Substitutions in a minibinder against a ribosomal subunit interface protein

The starting design was a three-helix minibinder of 88 residues, modelled with its first two helices lying across the strands and a neighbouring helix of its target, a ribosomal subunit interface protein from unclassified Candidatus Peregrinibacteria.

Target sequence: MLVHTHVTNLTAPEKEQFESYLEKKLDRIRVFIEAHYPDKDTVKMDVHIQKHNKHTAFEFEYVLHLPRVHQPLVTSETKHTITEPMDSATEKMEGRLRRHFKKLTRE

Starting binder: MSREDYRFFSYYYDKLNNLFDEYIEEVEEIDFDNEEFYELQERLENAAKDFRKSILEADSREEIIYYYRKYRRKIYRIVNEIRELLAS

The predicted pose of the binder on its target:
Amino acid sequence: MLVHTHVTNLTAPEKEQFESYLEKKLDRIRVFIEAHYPDKDTVKMDVHIQKHNKHTAFEFEYVLHLPRVHQPLVTSETKHTITEPMDSATEKMEGRLRRHFKKLTRE
Amino acid sequence: MSREDYRFFSYYYDKLNNLFDEYIEEVEEIDFDNEEFYELQERLENAAKDFRKSILEADSREEIIYYYRKYRRKIYRIVNEIRELLAS
Repeated sequence: MLVHTHVTNLTAPEKEQFESYLEKKLDRIRVFIEAHYPDKDTVKMDVHIQKHNKHTAFEFEYVLHLPRVHQPLVTSETKHTITEPMDSATEKMEGRLRRHFKKLTRE
Repeated sequence: MSREDYRFFSYYYDKLNNLFDEYIEEVEEIDFDNEEFYELQERLENAAKDFRKSILEADSREEIIYYYRKYRRKIYRIVNEIRELLAS
């Protein structure tokens, strides 16, 4: 899985916290990807985090591009902390991936 | 921002963001190889993105409610178009 990370309006300590925590969450998603794609480099993940000062909120988004899928799988959460939206968006992505692969085995 | 103001924002953000997720996931389960269907799916995803952009930049509780109502109507409009397409 090829990962591209986009960081907007985070301080250096916030970025360090995000990057350290992100690797743990990506490992959970990699489990699904490596189980279903022998050539994992055909799967691309764009990761976005942005701090919004107006609400003191951290917006986190996964954009996962799977081979032969018309639309990327997108999960997004916005919370008051850095790690909460990362946890929530990762759980949602895992659920989306489970449903996606279940659908493929039906066909 | 006060904790109370964040809770107000978060309530409406989560309520509609979760509703978008539910419909996007429901539509994703449909096996319909049709160009108009793919266009409507994209329109639903774009509406979710536009909602998140708009509500995150809202300046007041009144604007938060305005964007929530606007995009809630948009969800149901798009979903109804999908249902009509599938029934045809």

Along the binder's first helix, Tyr6, Tyr13 and Asn17 formed hydrogen bonds with the target's His80, Thr78 and Ser76. Further along, the binder's acidic Asp21, Glu25, Glu28 and Glu29 paired with Lys92, Arg99, Arg96 and Arg106 on the target's helix. The binder's second helix stretched from the target's Gln71 loop to its Lys54 loop. Every structure and every effect on binding here was a computational judgement, not a measurement. Each variant was built on, and compared with, the best design so far, called the working design.

1. We scored Glu28Asp, and the verdict was a predicted loss. The shorter acid in the first helix kept its salt bridge to the target's Arg96 and added one to Arg99. Glutamate's extra reach may matter, but the contacts did not explain the decline.

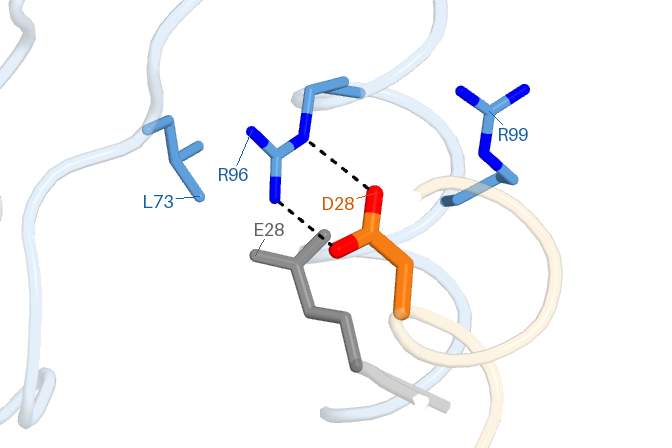
Glu28Asp beside Leu73, Arg96 and Arg99, with the binder's old side chain gray, its new one orange and the target's residues blue. Here and below, any dashes link polar atoms that lie close in one sampled model; a bond that most other predictions lack is treated as absent in the text.

2. In our computational screen, Ile64Lys was predicted to weaken binding. Both side chains only grazed the target's His55 from the third helix. Elsewhere, the binder's Tyr6 lost its hold on the target's His80, and the binder's Met1 moved there, suggesting an indirect disturbance of the first helix.

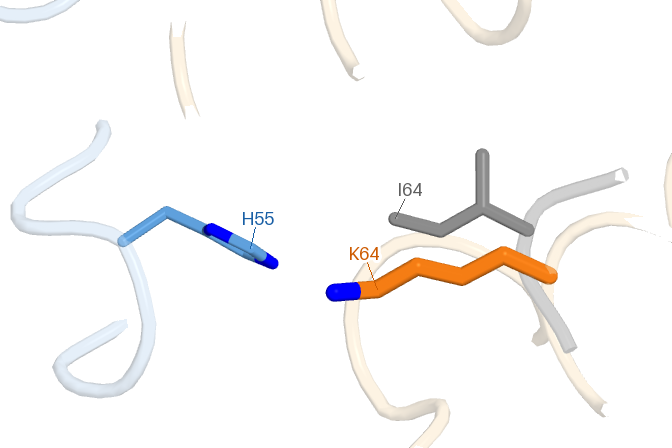
Ile64Lys beside the target's His55.

3. Within the binder, Asn17Arg sharply decreased predicted affinity. Asparagine had hydrogen-bonded to the backbone of the target's Ser76. Arginine traded that for a salt bridge to the target's Glu77, but brought positive charge close to its Lys79 and Lys92, and repulsion probably outweighed the new pairing.

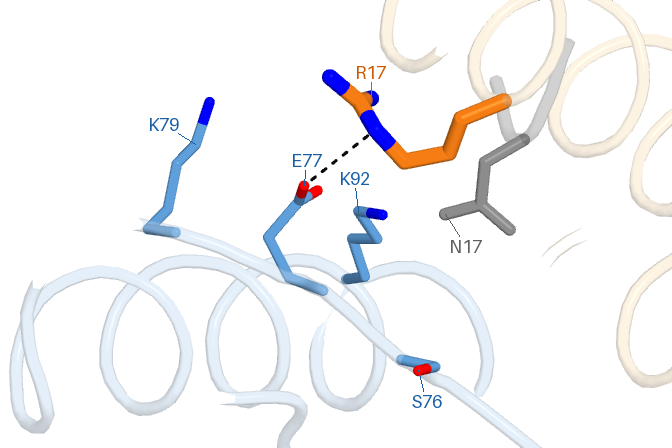
Asn17Arg among the target's Ser76, Glu77, Lys79 and Lys92.

4. We scored Glu42Arg, and the verdict was a predicted gain. In the second helix, glutamate had scarcely reached the target's Gln71. Arginine lay against it and made a backbone hydrogen bond to it, so the longer side chain may have fitted this loop better. This became the working design.

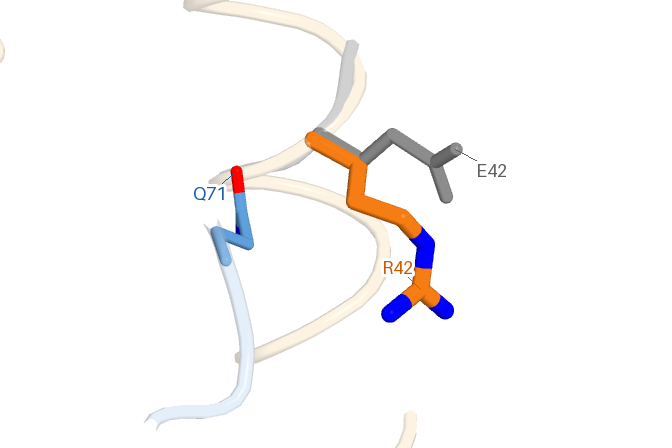
Glu42Arg beside the target's Gln71.

5. In our screen, Tyr13Arg was predicted to weaken binding greatly. Tyrosine had both rested on the target's Thr78 and hydrogen-bonded to it. The arginine variant could not be placed reliably, so we could only infer that a flexible, charged chain was a poor substitute for a ring against this strand.

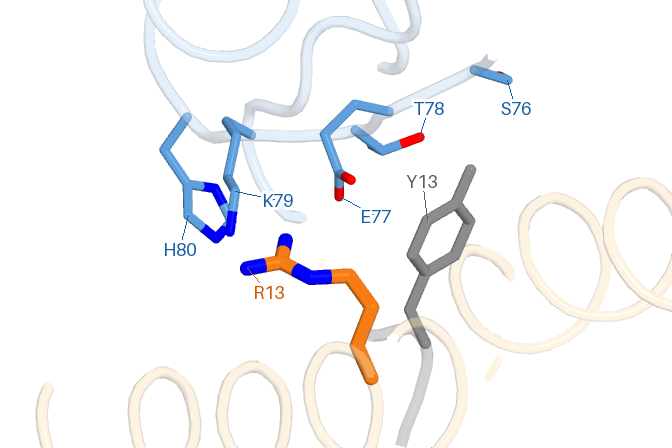
Tyr13Arg with the target's Ser76 through His80.

6. Asp14Trp sharply decreased the binder's predicted affinity. This first-helix aspartate had formed a salt bridge with the target's Lys79, despite sitting near its acidic Glu77. With tryptophan, no dependable binding arrangement emerged, and either lost charge or added bulk could have been responsible.

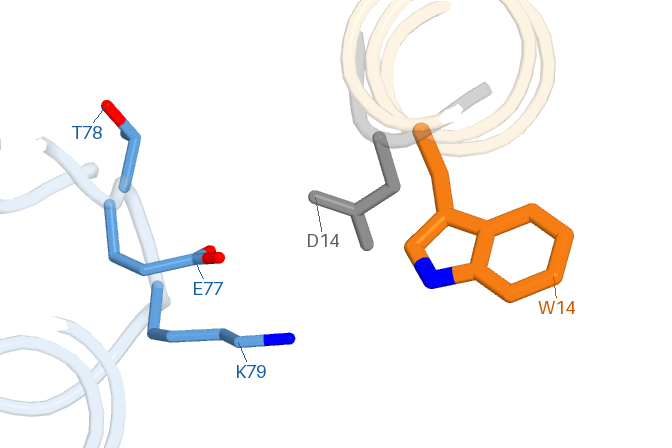
Asp14Trp with the target's Glu77, Thr78 and Lys79.

7. We scored Arg73Lys, and the computed verdict was neutral. This third-helix position kept its positive charge and had no lasting target contact with either side chain. The substitution was not kept.

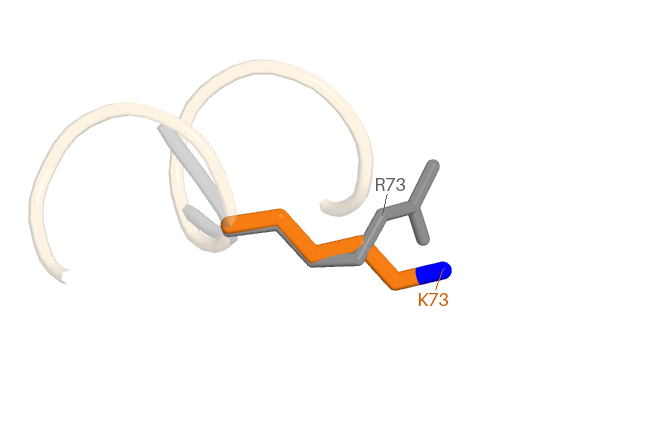
Arg73Lys, with no target residue near enough to draw.

8. In our screen, Tyr6Arg with Tyr38Ser was predicted to weaken binding greatly. Arg6 still contacted the target's His80 but no longer leaned on its Lys79. In the second helix, the small Ser38 gave up tyrosine's contacts with the target's His70 and Gln71. Lost aromatic surface was a plausible cause, though neither substitution was tested alone.

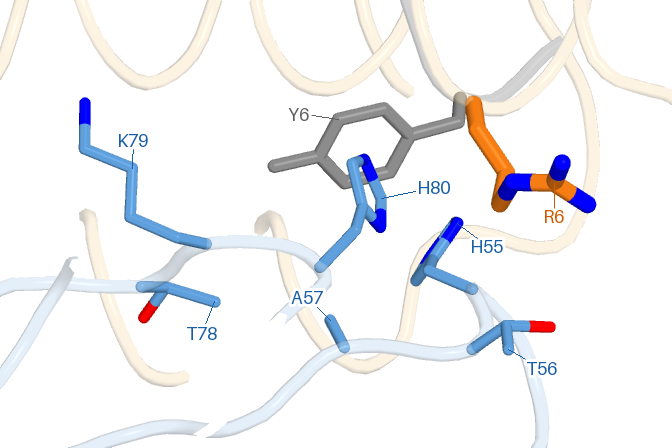
Tyr6Arg near the target's His55, Thr78, Lys79 and His80.

9. Together, Glu45Gln and Asp59Ser increased the binder's predicted affinity. Glu45, in the second helix, had only brushed the target, whereas glutamine, whose amide can donate a hydrogen bond, engaged the backbone of the target's Pro72. In the following binder loop, Ser59 replaced a salt bridge to the target's Lys54 with a hydrogen bond. The credit could not be divided, and both entered the working design.

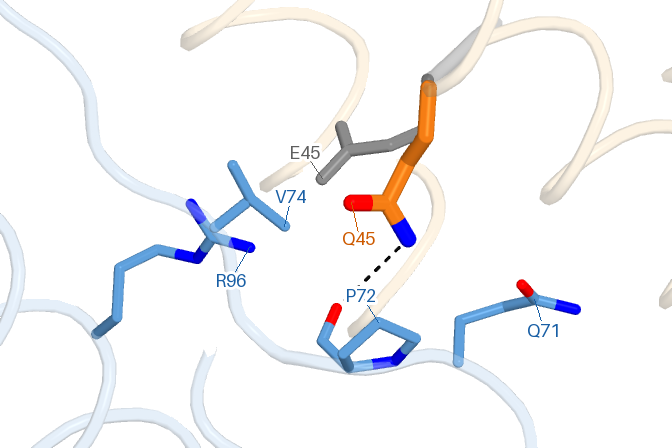
Glu45Gln among the target's Gln71, Pro72, Val74 and Arg96.

10. We scored Glu25Asp with Glu57Tyr, and the verdict was a predicted loss. Asp25 kept the salt bridge to the target's Arg99 but stopped resting on its Arg96. Tyr57, ending the second helix, engaged the target's His52 instead of Lys54, while the binder's Arg52 and Leu56 lost contact with the target's Glu59. Either substitution could have carried the cost.

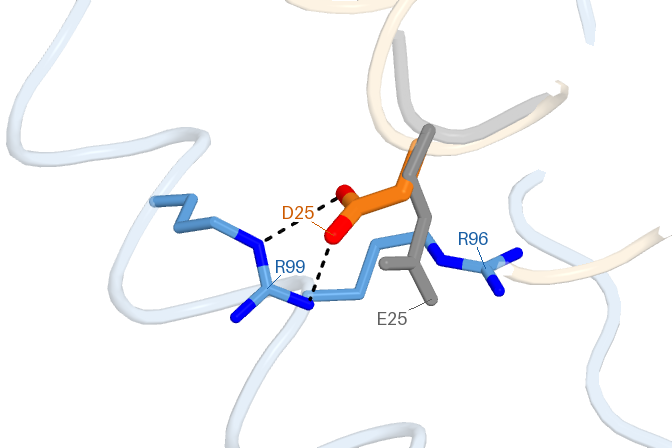
Glu25Asp beside the target's Arg96 and Arg99.

11. In our screen, Glu25Phe with Glu28Gln was predicted to weaken binding greatly. Phe25 lay against the target's Leu73, Arg96 and Arg99, and Gln28 turned to the backbone of its Gln71 and Pro72. Both positions lost their salt bridges to the target's arginines, and the new neutral contacts apparently could not compensate.

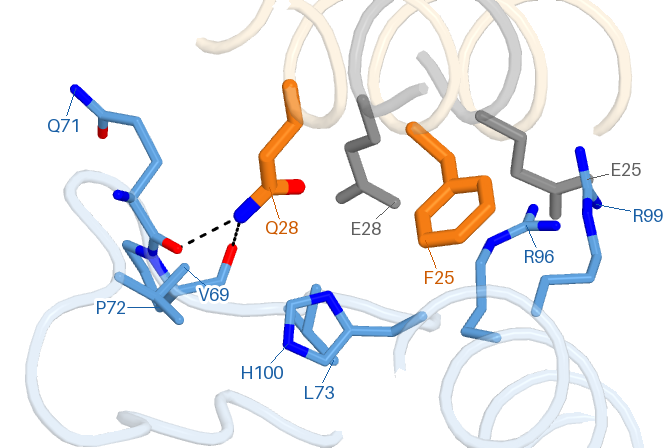
Glu25Phe and Glu28Gln near the target's Gln71, Pro72, Leu73, Arg96 and Arg99.

12. Within the binder, Leu56Ile with Ala58Asp decreased predicted affinity. Isoleucine preserved leucine's contacts with the target's His52 and Glu59. In the adjoining loop, Asp58 settled against the target's Lys54 and lost alanine's backbone hydrogen bond to His55. The binder's Glu57 and Ser59 also lost their hydrogen bonds to that lysine, so the pair may have unsettled the loop.

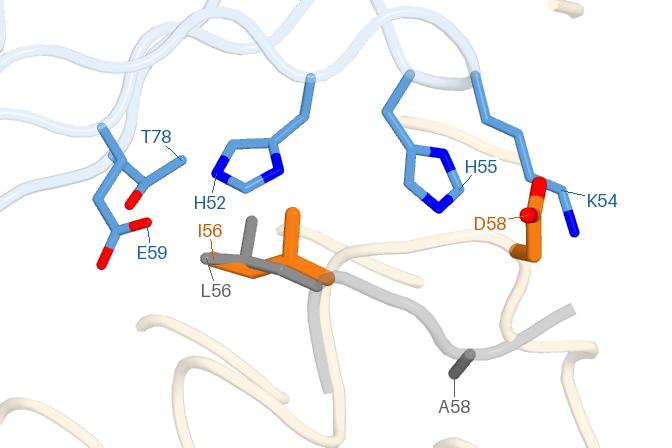
Leu56Ile and Ala58Asp near the target's His52, Lys54, His55 and Glu59.

13. We scored Met1Ser with Leu16Gly, and the verdict was a predicted gain. Serine gave up methionine's contact with the target's His55, and position 16, in the first helix, had no persistent target contact before or after. The contacts did not explain the gain, and glycine usually destabilizes helices. Both substitutions joined the working design.

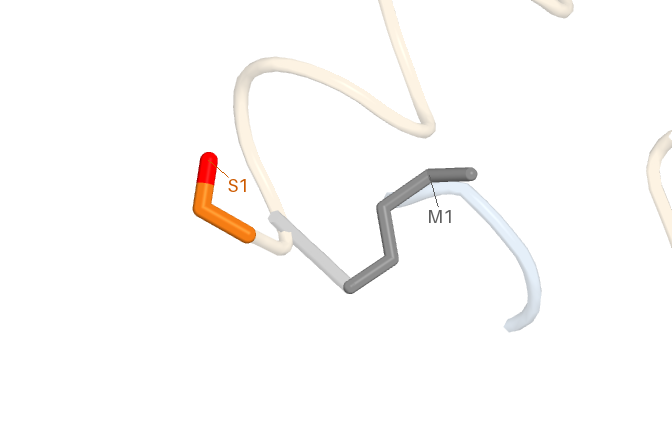
Met1Ser, with the old binder overlaid on the new pose and no target residue near enough to draw.

14. In our screen, Glu28Arg with Gln45Lys was predicted to weaken binding greatly. Arg28 lost glutamate's salt bridge to the target's Arg96 and turned toward its Gln71 loop. Lys45 hydrogen-bonded to the target's Gln71 instead of the Pro72 backbone. Extra positive charge probably suited this basic neighbourhood poorly, though the two effects were not separated.

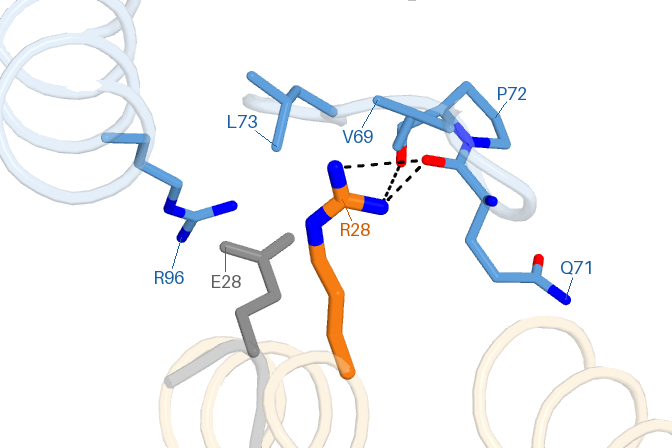
Glu28Arg near the target's Gln71, Pro72, Leu73 and Arg96.

15. Arg73Lys, now made in the updated working design, left predicted affinity essentially unaltered. Again neither side chain engaged the target, and arginine stayed.

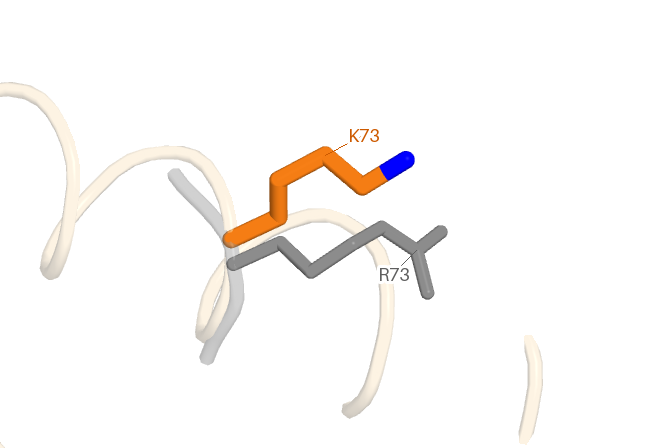
Arg73Lys, with no target residue in drawing range.

16. We scored Asn17Lys with Glu28Trp, and the verdict was a large predicted loss. Lys17 kept the hydrogen bond to the target's Ser76 and paired with its Glu77 but, like arginine earlier, approached its Lys92. Trp28 spread over the target's Val69, Leu73 and His100, abandoning the Arg96 salt bridge. The binder's Asp14 also parted from the target's Lys79. Together the substitutions seemed to spoil the charge match.

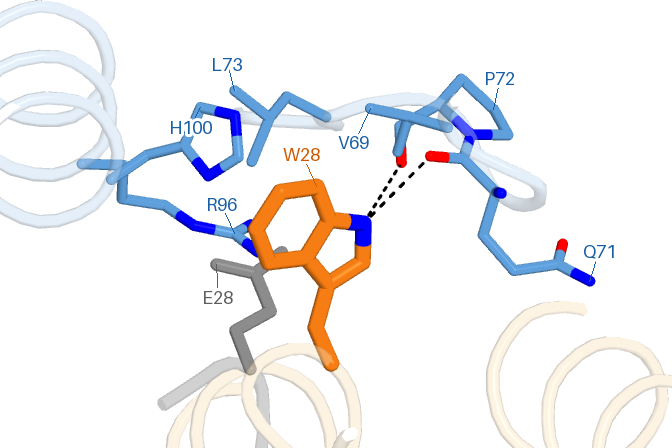
Glu28Trp near the target's Val69, Leu73, Arg96 and His100.

17. In our screen, Ile24Ala was predicted to leave binding about the same. Both side chains merely skimmed the target's Arg96 from the first helix, suggesting that bulk here added little to the interface. The working design kept isoleucine.

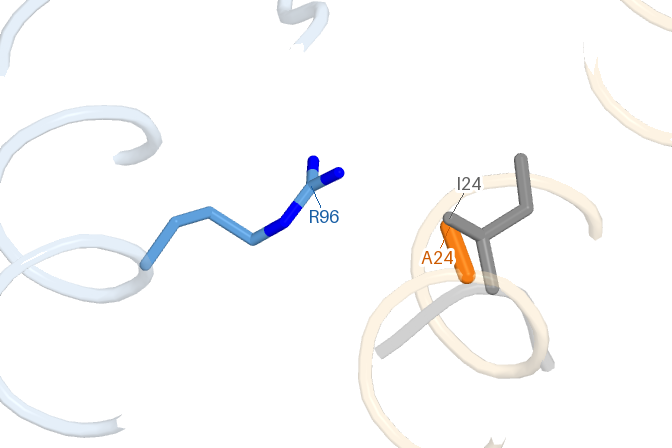
Ile24Ala beside the target's Arg96.

18. Within the binder, Ile30Thr with Arg83Lys did not appreciably alter predicted affinity. Loop position 30 stayed at the fringe of the target's Lys103, and third-helix position 83 still made no lasting contact. A new salt bridge from the binder's Asp31 to that lysine brought no evident benefit, and neither substitution was kept.

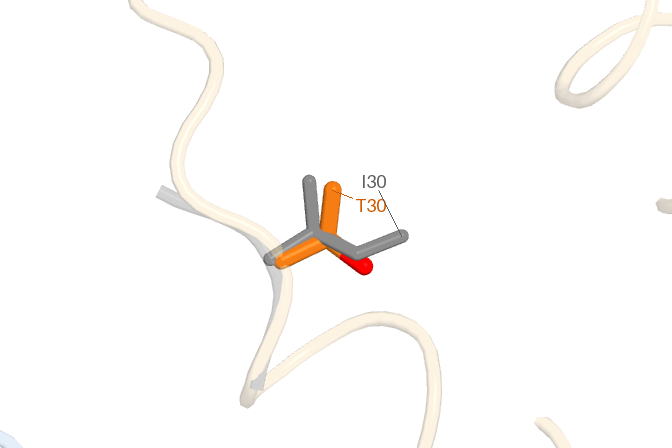
Ile30Thr, with no target residue near enough to draw.

The best design overall was variant 13, which carried Met1Ser, Leu16Gly, Glu42Arg, Glu45Gln and Asp59Ser. It was predicted to bind far better than the starting design, and its interface was modelled with confidence.

Final binder: SSREDYRFFSYYYDKGNNLFDEYIEEVEEIDFDNEEFYELQRRLQNAAKDFRKSILEASSREEIIYYYRKYRRKIYRIVNEIRELLAS

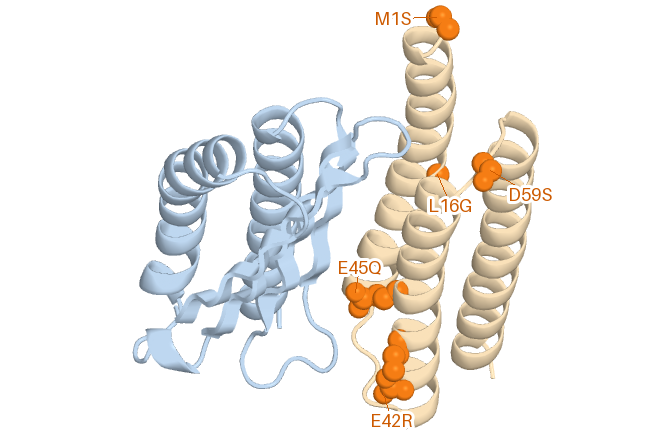
The final complex, with the target pale blue, the binder pale orange and side chains that differ from the start as orange spheres.

So what did this target want? Against its strands and loops, the predictions favored keeping the binder's tyrosines, most clearly Tyr13, with Tyr6 and Tyr38 tested only together. They also favored neutral amides that could hydrogen-bond to target backbone, namely the binder's Asn17 and Gln45, the latter introduced alongside Ser59. The binder's Arg52 and Leu56 supplied further strand contacts, while its Glu57 and Ser59 held the target's Lys54. Arginine was preferred to glutamate at binder position 42, although its contacts did not persist in the final model, and the benefit of Ser1 with Gly16 remained unexplained.

Facing the target's lysines and arginines, the predictions favored an acidic first helix, with salt bridges from binder positions 14, 21, 25, 28 and 29. Single substitutions supported Asp14 and Glu28, whereas Glu25 was changed only in pairs, and Asp21 and Glu29 were never varied. In the binder, the predictions argued against positive charge at 13, 17 or 64, tryptophan at 14, a shorter acid at 28, and combinations that traded the first helix's salt bridges for bulk or loosened the loop around position 58.